# Tuning a minibinder for ferredoxin

The target is ferredoxin: MTYVITEACAGNKDTACWEACPVDAIHPGPDDADFAAHDRLHIDPTECIDCGACEPVCPVEAIYPEDDVPEESRGSTTASREVPLPRPA

The starting minibinder: SSSKKERKKMKREMLRIMAKEIKKETKARVDIIMKRLGLSSKEERKAIIKEIFMKKFNRRKKEIDALF

Predicted complex (target, then binder):
């Protein structure tokens, strides 16, 4: 199981979740060249360790465990399976 | 009320700072452990990060939750 970022993040893009992620699974970061091109952040499900640290730090409460996403948000969160590729180191 | 909103914001900020600090400490400790044990795989690193980070983060989060 992983965490997902819902459409509630759109237009906000607070980076507290990015700062909190211990495995850096959240993209784009605020210093990434394509940060402005994305309307919200995404969690890479292959990197996520299911720790939950990103959830309580989000100011717009956009982050949920994948199995707890509100029904009204589920169509918008399918992007978690199509998350942008992680950046090369 | 506005004071309730302010408490929620304060709790969120404390958790943000705490998570950042634990993340930094965890990464430094994991690097030492990996070198000592001769480990190099990404999956081994993630497993060790998960063990160390979650234990410390969950314990401290529980303490902060009790304050609010």
């Amino acid at each position: 199981m992983t965490y997902v970022i819902t459409e509630a993040c759109a237009g906000n893009k607070d980076t507290a979740c990015w700062e909190a992620c211990p495995v850096d699974a959240i993209h784009p970061g605020p210093d990434d060249a394509d940060f402005a091109a994305h309307d919200r952040l995404h969690i890479d499900p292959t990197e996520c360790i299911d720790c939950g640290a990103c959830e309580p730090v989000c100011p717009v409460e956009a982050i949920y465990p994948e199995d707890d996403v509100p029904e009204e948000s589920r169509g918008s969160t399918t992007a978690s399976r199509e998350v942008p590729l992680p950046r090369p180191a | 009320s506005s004071s309730k909103k302010e408490r929620k914001k304060m709790k969120r900020e404390m958790l943000r700072i705490m998570a950042k600090e634990i993340k930094k400490e965890t990464k430094a400790r994991v690097d030492i452990i990996m070198k000592r044990l001769g480990l190099s795989s990404k999956e081994e690193r993630k497993a060790i990060i998960k063990e160390i980070f979650m234990k410390k983060f969950n314990r401290r989060k529980k303490e902060i939750d009790a304050l609010f």

All structures and binding effects here come from calculation, not experiment.

## R to Y at position 12, K to Y at 42, F to V at 57

With the starting binder as the template, the design to beat, what do these mutations across both helices do?

Prediction: Together they are computed to be unfavorable. Y12 adds contacts, including a hydrogen bond to target E61, but Y42 trades a salt bridge with target E47 for a hydrogen bond and packing, and V57 loses target A53. The losses may outweigh the gains.

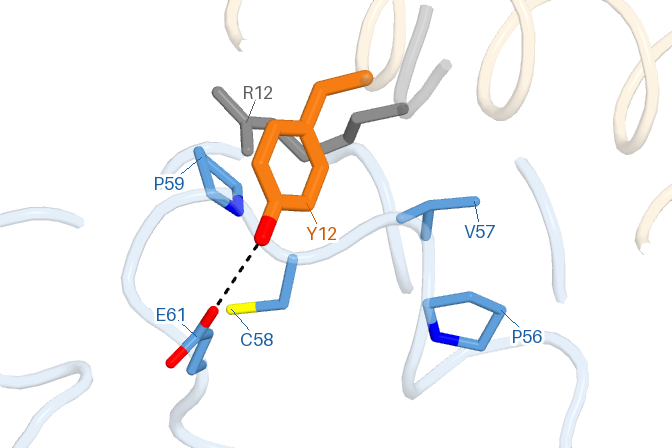
R (gray) to Y (orange) at position 12, with target P56, V57, C58, P59 and E61 in blue. The close-ups each come from a single predicted structure, whose polar contacts are dashed; the description keeps to bonds found in a majority of the models.

## F to K at position 53

Can lysine replace this ring on the second helix?

Prediction: The modelled interaction gets much weaker. F53 rests against target P22, C51 and A53, whereas the mutant cannot be placed reliably. A charge probably suits this nonpolar patch poorly.

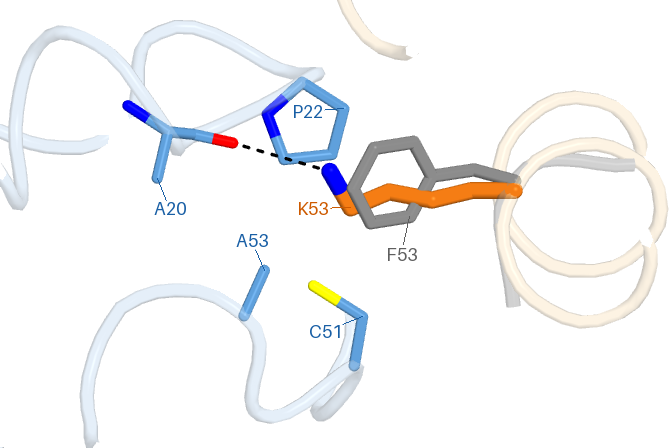
F to K at position 53, with target A20, P22, C51 and A53.

## I to A at position 49

What happens when this second-helix side chain shrinks?

Prediction: The mutation is predicted to be neutral and is not kept. Isoleucine lies against target P22 and V23, while alanine only grazes V23, so that packing seems dispensable.

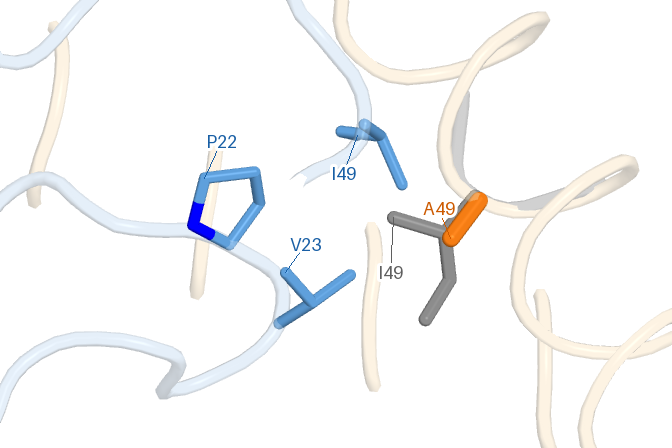
I to A at position 49, with target P22, V23 and I49.

## K to G at position 27, F to I at 53 and 57

How does the binder fare without a first-helix charge and two second-helix rings?

Prediction: This candidate is predicted to diminish binding. G27 gives up the salt bridge to target D24, and I53 keeps only target P22, although I57 reaches target C51 as well as A53. Either loss could matter, as could glycine's tendency to loosen helices.

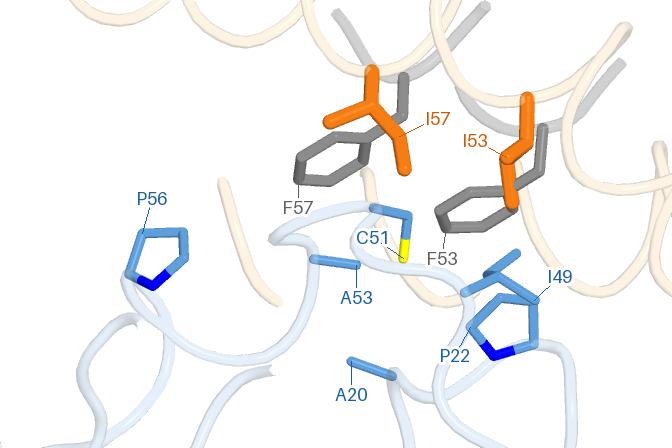
F to I at positions 53 and 57, with target residues including P22, C51 and A53.

## L to M at position 15

Does a more flexible nonpolar side chain on the first helix make a difference?

Prediction: Computed binding is about the same, so leucine stays. Both residues sit against target P56, apparently doing the same job.

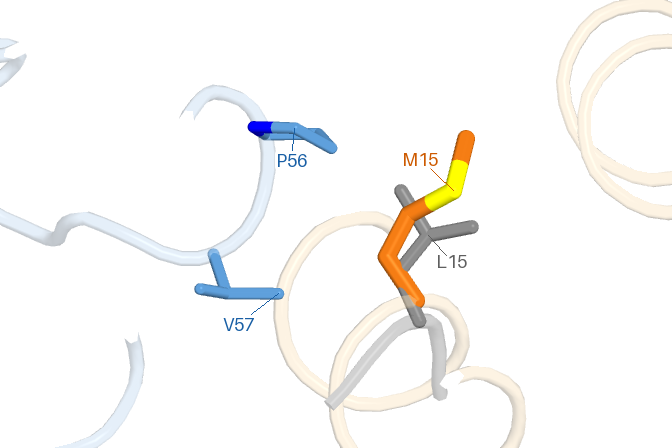
L to M at position 15, with target P56 and V57.

## L to Q at position 15, K to R at 20, F to W at 53

What comes of pairing two first-helix mutations with a larger ring?

Prediction: The calculation disfavors the set. Q15 and W53 keep their predecessors' partners, but R20 only brushes target E19, and binder K61 loses target P56. No single mutation can be blamed.

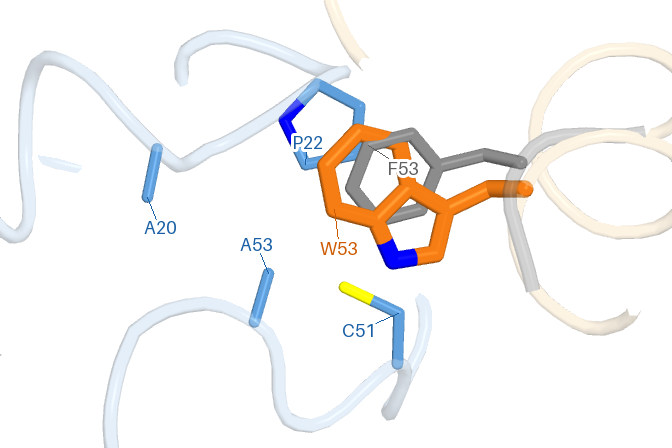
F to W at position 53, with target A20, P22, C51 and A53.

## L to A at position 15, K to Q at 46, F to K at 57

Suppose one side chain shortens and a positive charge moves along the second helix: what follows?

Prediction: The modelled interaction gets weaker. Q46 exchanges a hydrogen bond to the target's T46 backbone for one to E47, and touches target V23 instead of I49. A15 and K57 still meet target P56 and A53 respectively, though perhaps less snugly, and binder K61 slips off P56.

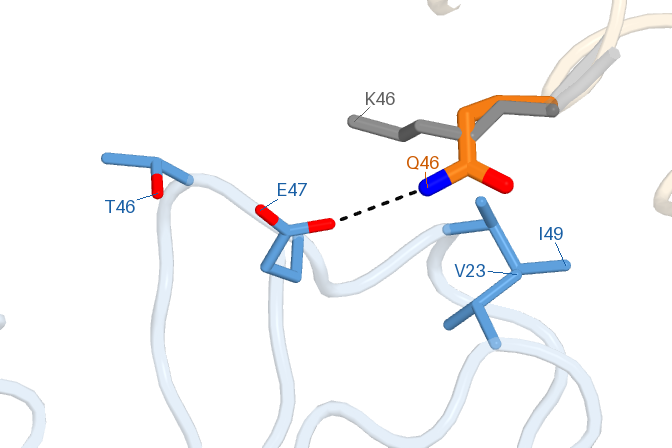
K to Q at position 46, with target V23, T46, E47 and I49.

## K to Y at position 23, I to L at 49, K to F at 50

What if a lysine on each helix turns aromatic while isoleucine becomes leucine?

Prediction: The combination is predicted to be strongly deleterious, and no dependable bound arrangement emerges. In the template, K23 forms a salt bridge with target D24 and hydrogen bonds to the target backbone at E19 and C21, while K50 bonds to the backbone of target I49. Losing these amino groups is a plausible cause, though untested separately.

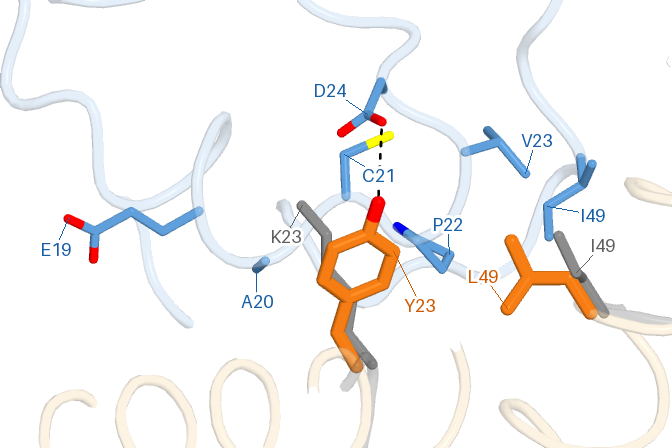
K to Y at position 23 and I to L at 49, with target E19 through D24 and I49.

## K to H at position 46

How does histidine do at this second-helix site?

Prediction: The calculation shows no real preference, and the template stands. H46 lacks lysine's hydrogen bond to the target's T46 backbone but adds target V23 to its contacts with E47 and I49, possibly an even trade.

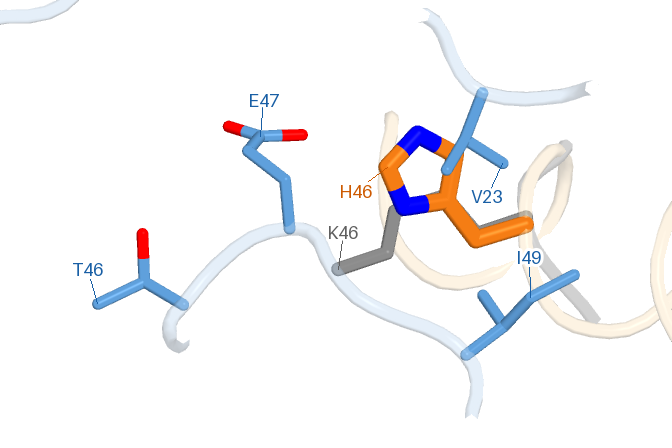
K to H at position 46, with target V23, T46, E47 and I49.

## I to N at position 49

What does a polar amide do in isoleucine's place?

Prediction: It is predicted to diminish binding sharply. The contacts with target P22 and V23 give way to an uncertain placement of the binder. Since alanine is tolerated, the likely problem is polarity beside nonpolar residues rather than lost bulk.

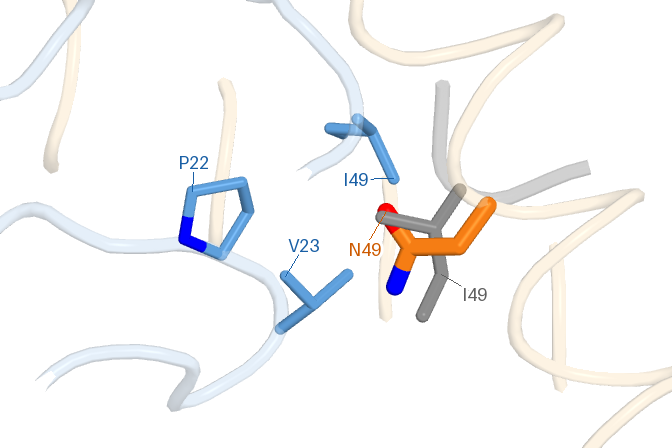
I to N at position 49, with target P22, V23 and I49.

## K to E at position 50, F to H at 53, M to G at 54

How do three closely spaced second-helix mutations play out?

Prediction: Overall they are predicted to be neutral, and none is adopted. E50 touches target I49 without the backbone hydrogen bond, H53 loses target A53, and G54 loses target C51. Binder K23 also shifts a backbone hydrogen bond from target E19 to W18. The contacts do not explain why the losses cost so little.

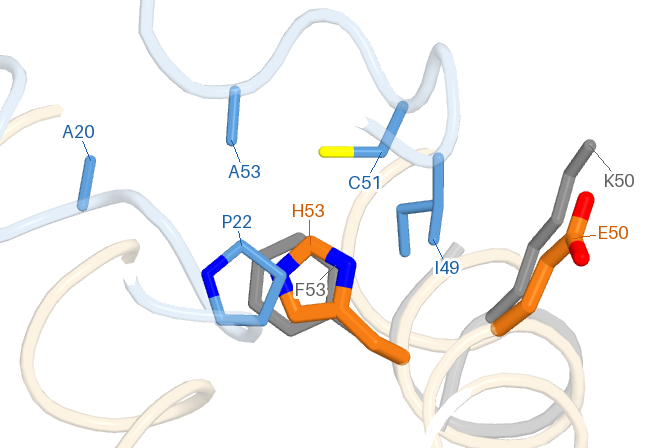
F to H at position 53 and K to E at 50, with target residues including P22, I49 and C51.

## K to R at position 27

Does it matter which positive residue occupies this first-helix site?

Prediction: Arginine is predicted to boost binding, and this candidate becomes the template. R27 keeps the salt bridge to target D24 and adds a hydrogen bond to the backbone of target P22. Its broad guanidinium group probably lets it serve both partners.

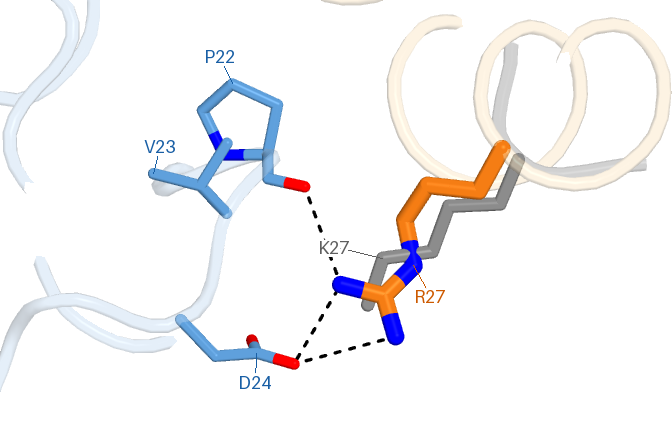
K to R at position 27, with target P22, V23 and D24.

## K to I at position 20, K to R at 46, F to Y at 57

With R27 in place, what do these mutations on both helices bring?

Prediction: The trio is computed to be favorable and joins the template. I20 still lies against target E19, and Y57 against target A53. R46 adds target V23 to E47 and I49 but drops the T46 backbone bond, while binder K42 loses its salt bridge to E47. Better packing may compensate, though the credit cannot be divided.

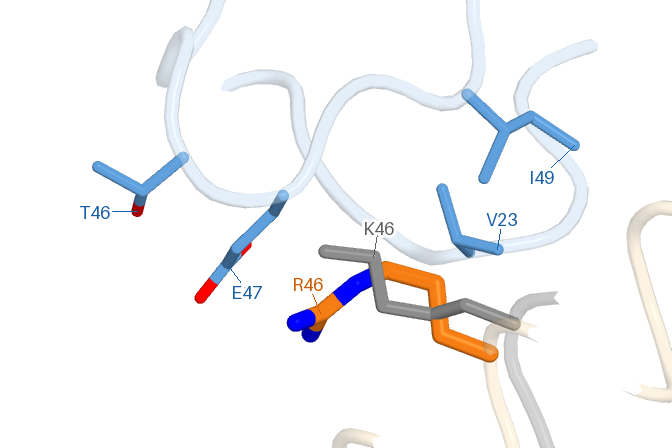
K to R at position 46, with target V23, T46, E47 and I49.

## F to H at position 53

What does this histidine do alone in the updated template?

Prediction: It is disfavored by the calculation. H53 holds target P22 and C51 but not A53, and binder R46 loses target V23. The smaller, more polar ring seems to cover the patch less well in this setting.

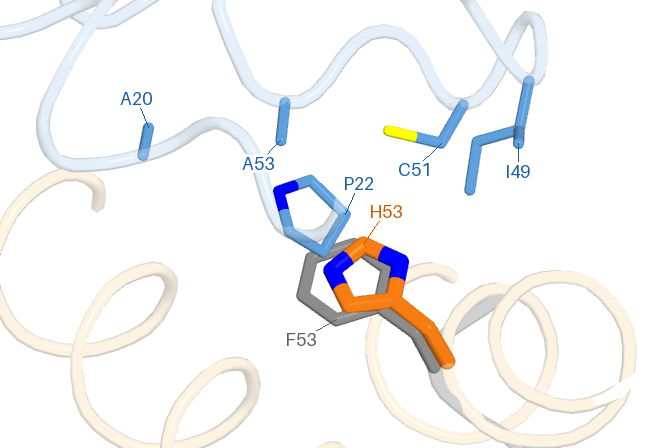
F to H at position 53, with target residues including P22, C51 and A53.

## K to R at position 61

What about arginine toward the end of the second helix?

Prediction: Modelled binding hardly changes, so lysine remains. R61 settles against target P56, which K61 now only skims, but that extra contact appears to matter little.

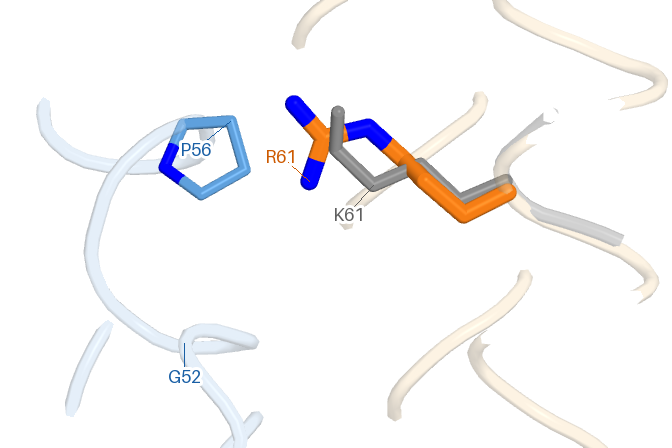
K to R at position 61, with target G52 and P56.

## Y to S at position 57

Can a small hydroxyl-bearing residue stand in for tyrosine?

Prediction: The mutation is predicted to be deleterious. Y57 leans on target A53, whereas serine finds no lasting partner, presumably because it is too short.

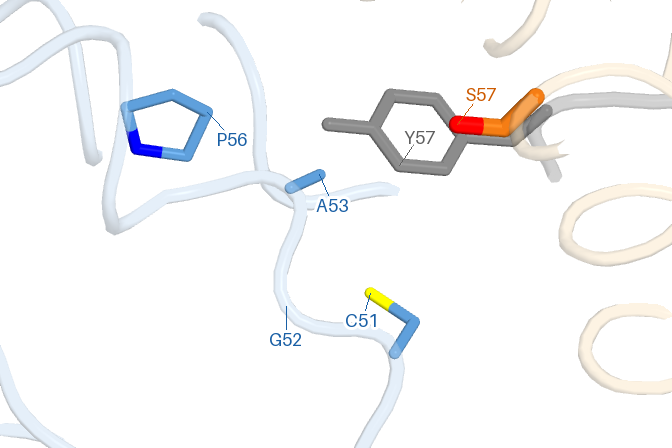
Y to S at position 57, with target C51, G52, A53 and P56.

## S to G at position 1, K to E at 50, F to H at 53

How do E50 and H53 fare now, alongside a mutation in the binder's terminal loop?

Prediction: The modelled interaction gets far weaker, leaving the template unchanged. Position 1 has no stable target contact either way, and position 50 still touches target I49. H53 again loses target A53, and binder R46 loses target V23. The drop exceeds that for H53 alone, perhaps because this acidic target repels glutamate. Yet the same pair is tolerated with G54 in the starting binder, so any such penalty depends on context.

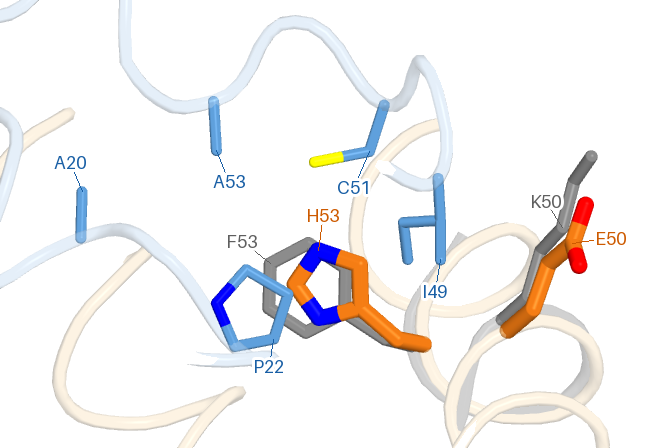
F to H at position 53 and K to E at 50, with target A20, P22, I49, C51 and A53.

## The resulting binder

The best design overall: SSSKKERKKMKREMLRIMAIEIKKETRARVDIIMKRLGLSSKEERRAIIKEIFMKKYNRRKKEIDALF

It carries K to I at position 20, K to R at 27 and 46, and F to Y at 57. It is predicted to bind far better than the starting binder, with a confidently modelled interface.

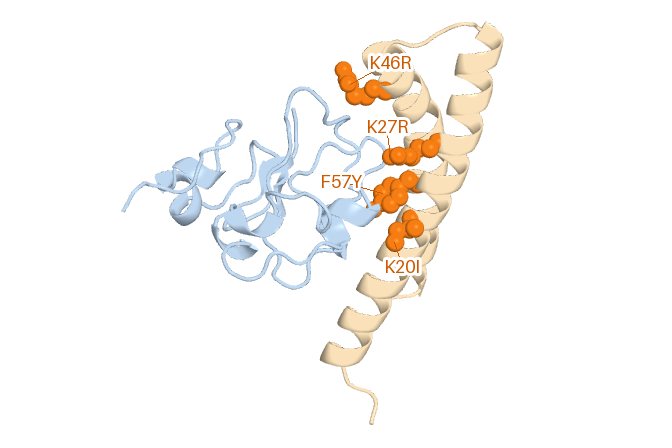
The final complex, with ferredoxin pale blue, the binder pale orange and side chains that differ from the start as orange spheres.

## What ferredoxin wants from a binder

On the first helix, the predictions favor positive side chains facing the target's acids: R16 at E19, and K23 and R27 at D24, where both also bond to nearby target backbone. Arginine at 27 is the only gain traced to a single mutation. Binder R12, L15 and A19 supply packing, and methionine serves equally well at 15.

On the second helix, they favor phenylalanine at 53 over target P22, C51 and A53, a nonpolar residue at 49, even a small one, and a ring at 57 that reaches target A53. Binder I20, R46 and Y57 are favored as a group.

The calculations argue most clearly against lysine at 53, asparagine at 49 and serine at 57. They also disfavor the set that puts rings in place of binder K23 and K50 and, in the final template, histidine at 53, especially in the combination that includes glutamate at 50.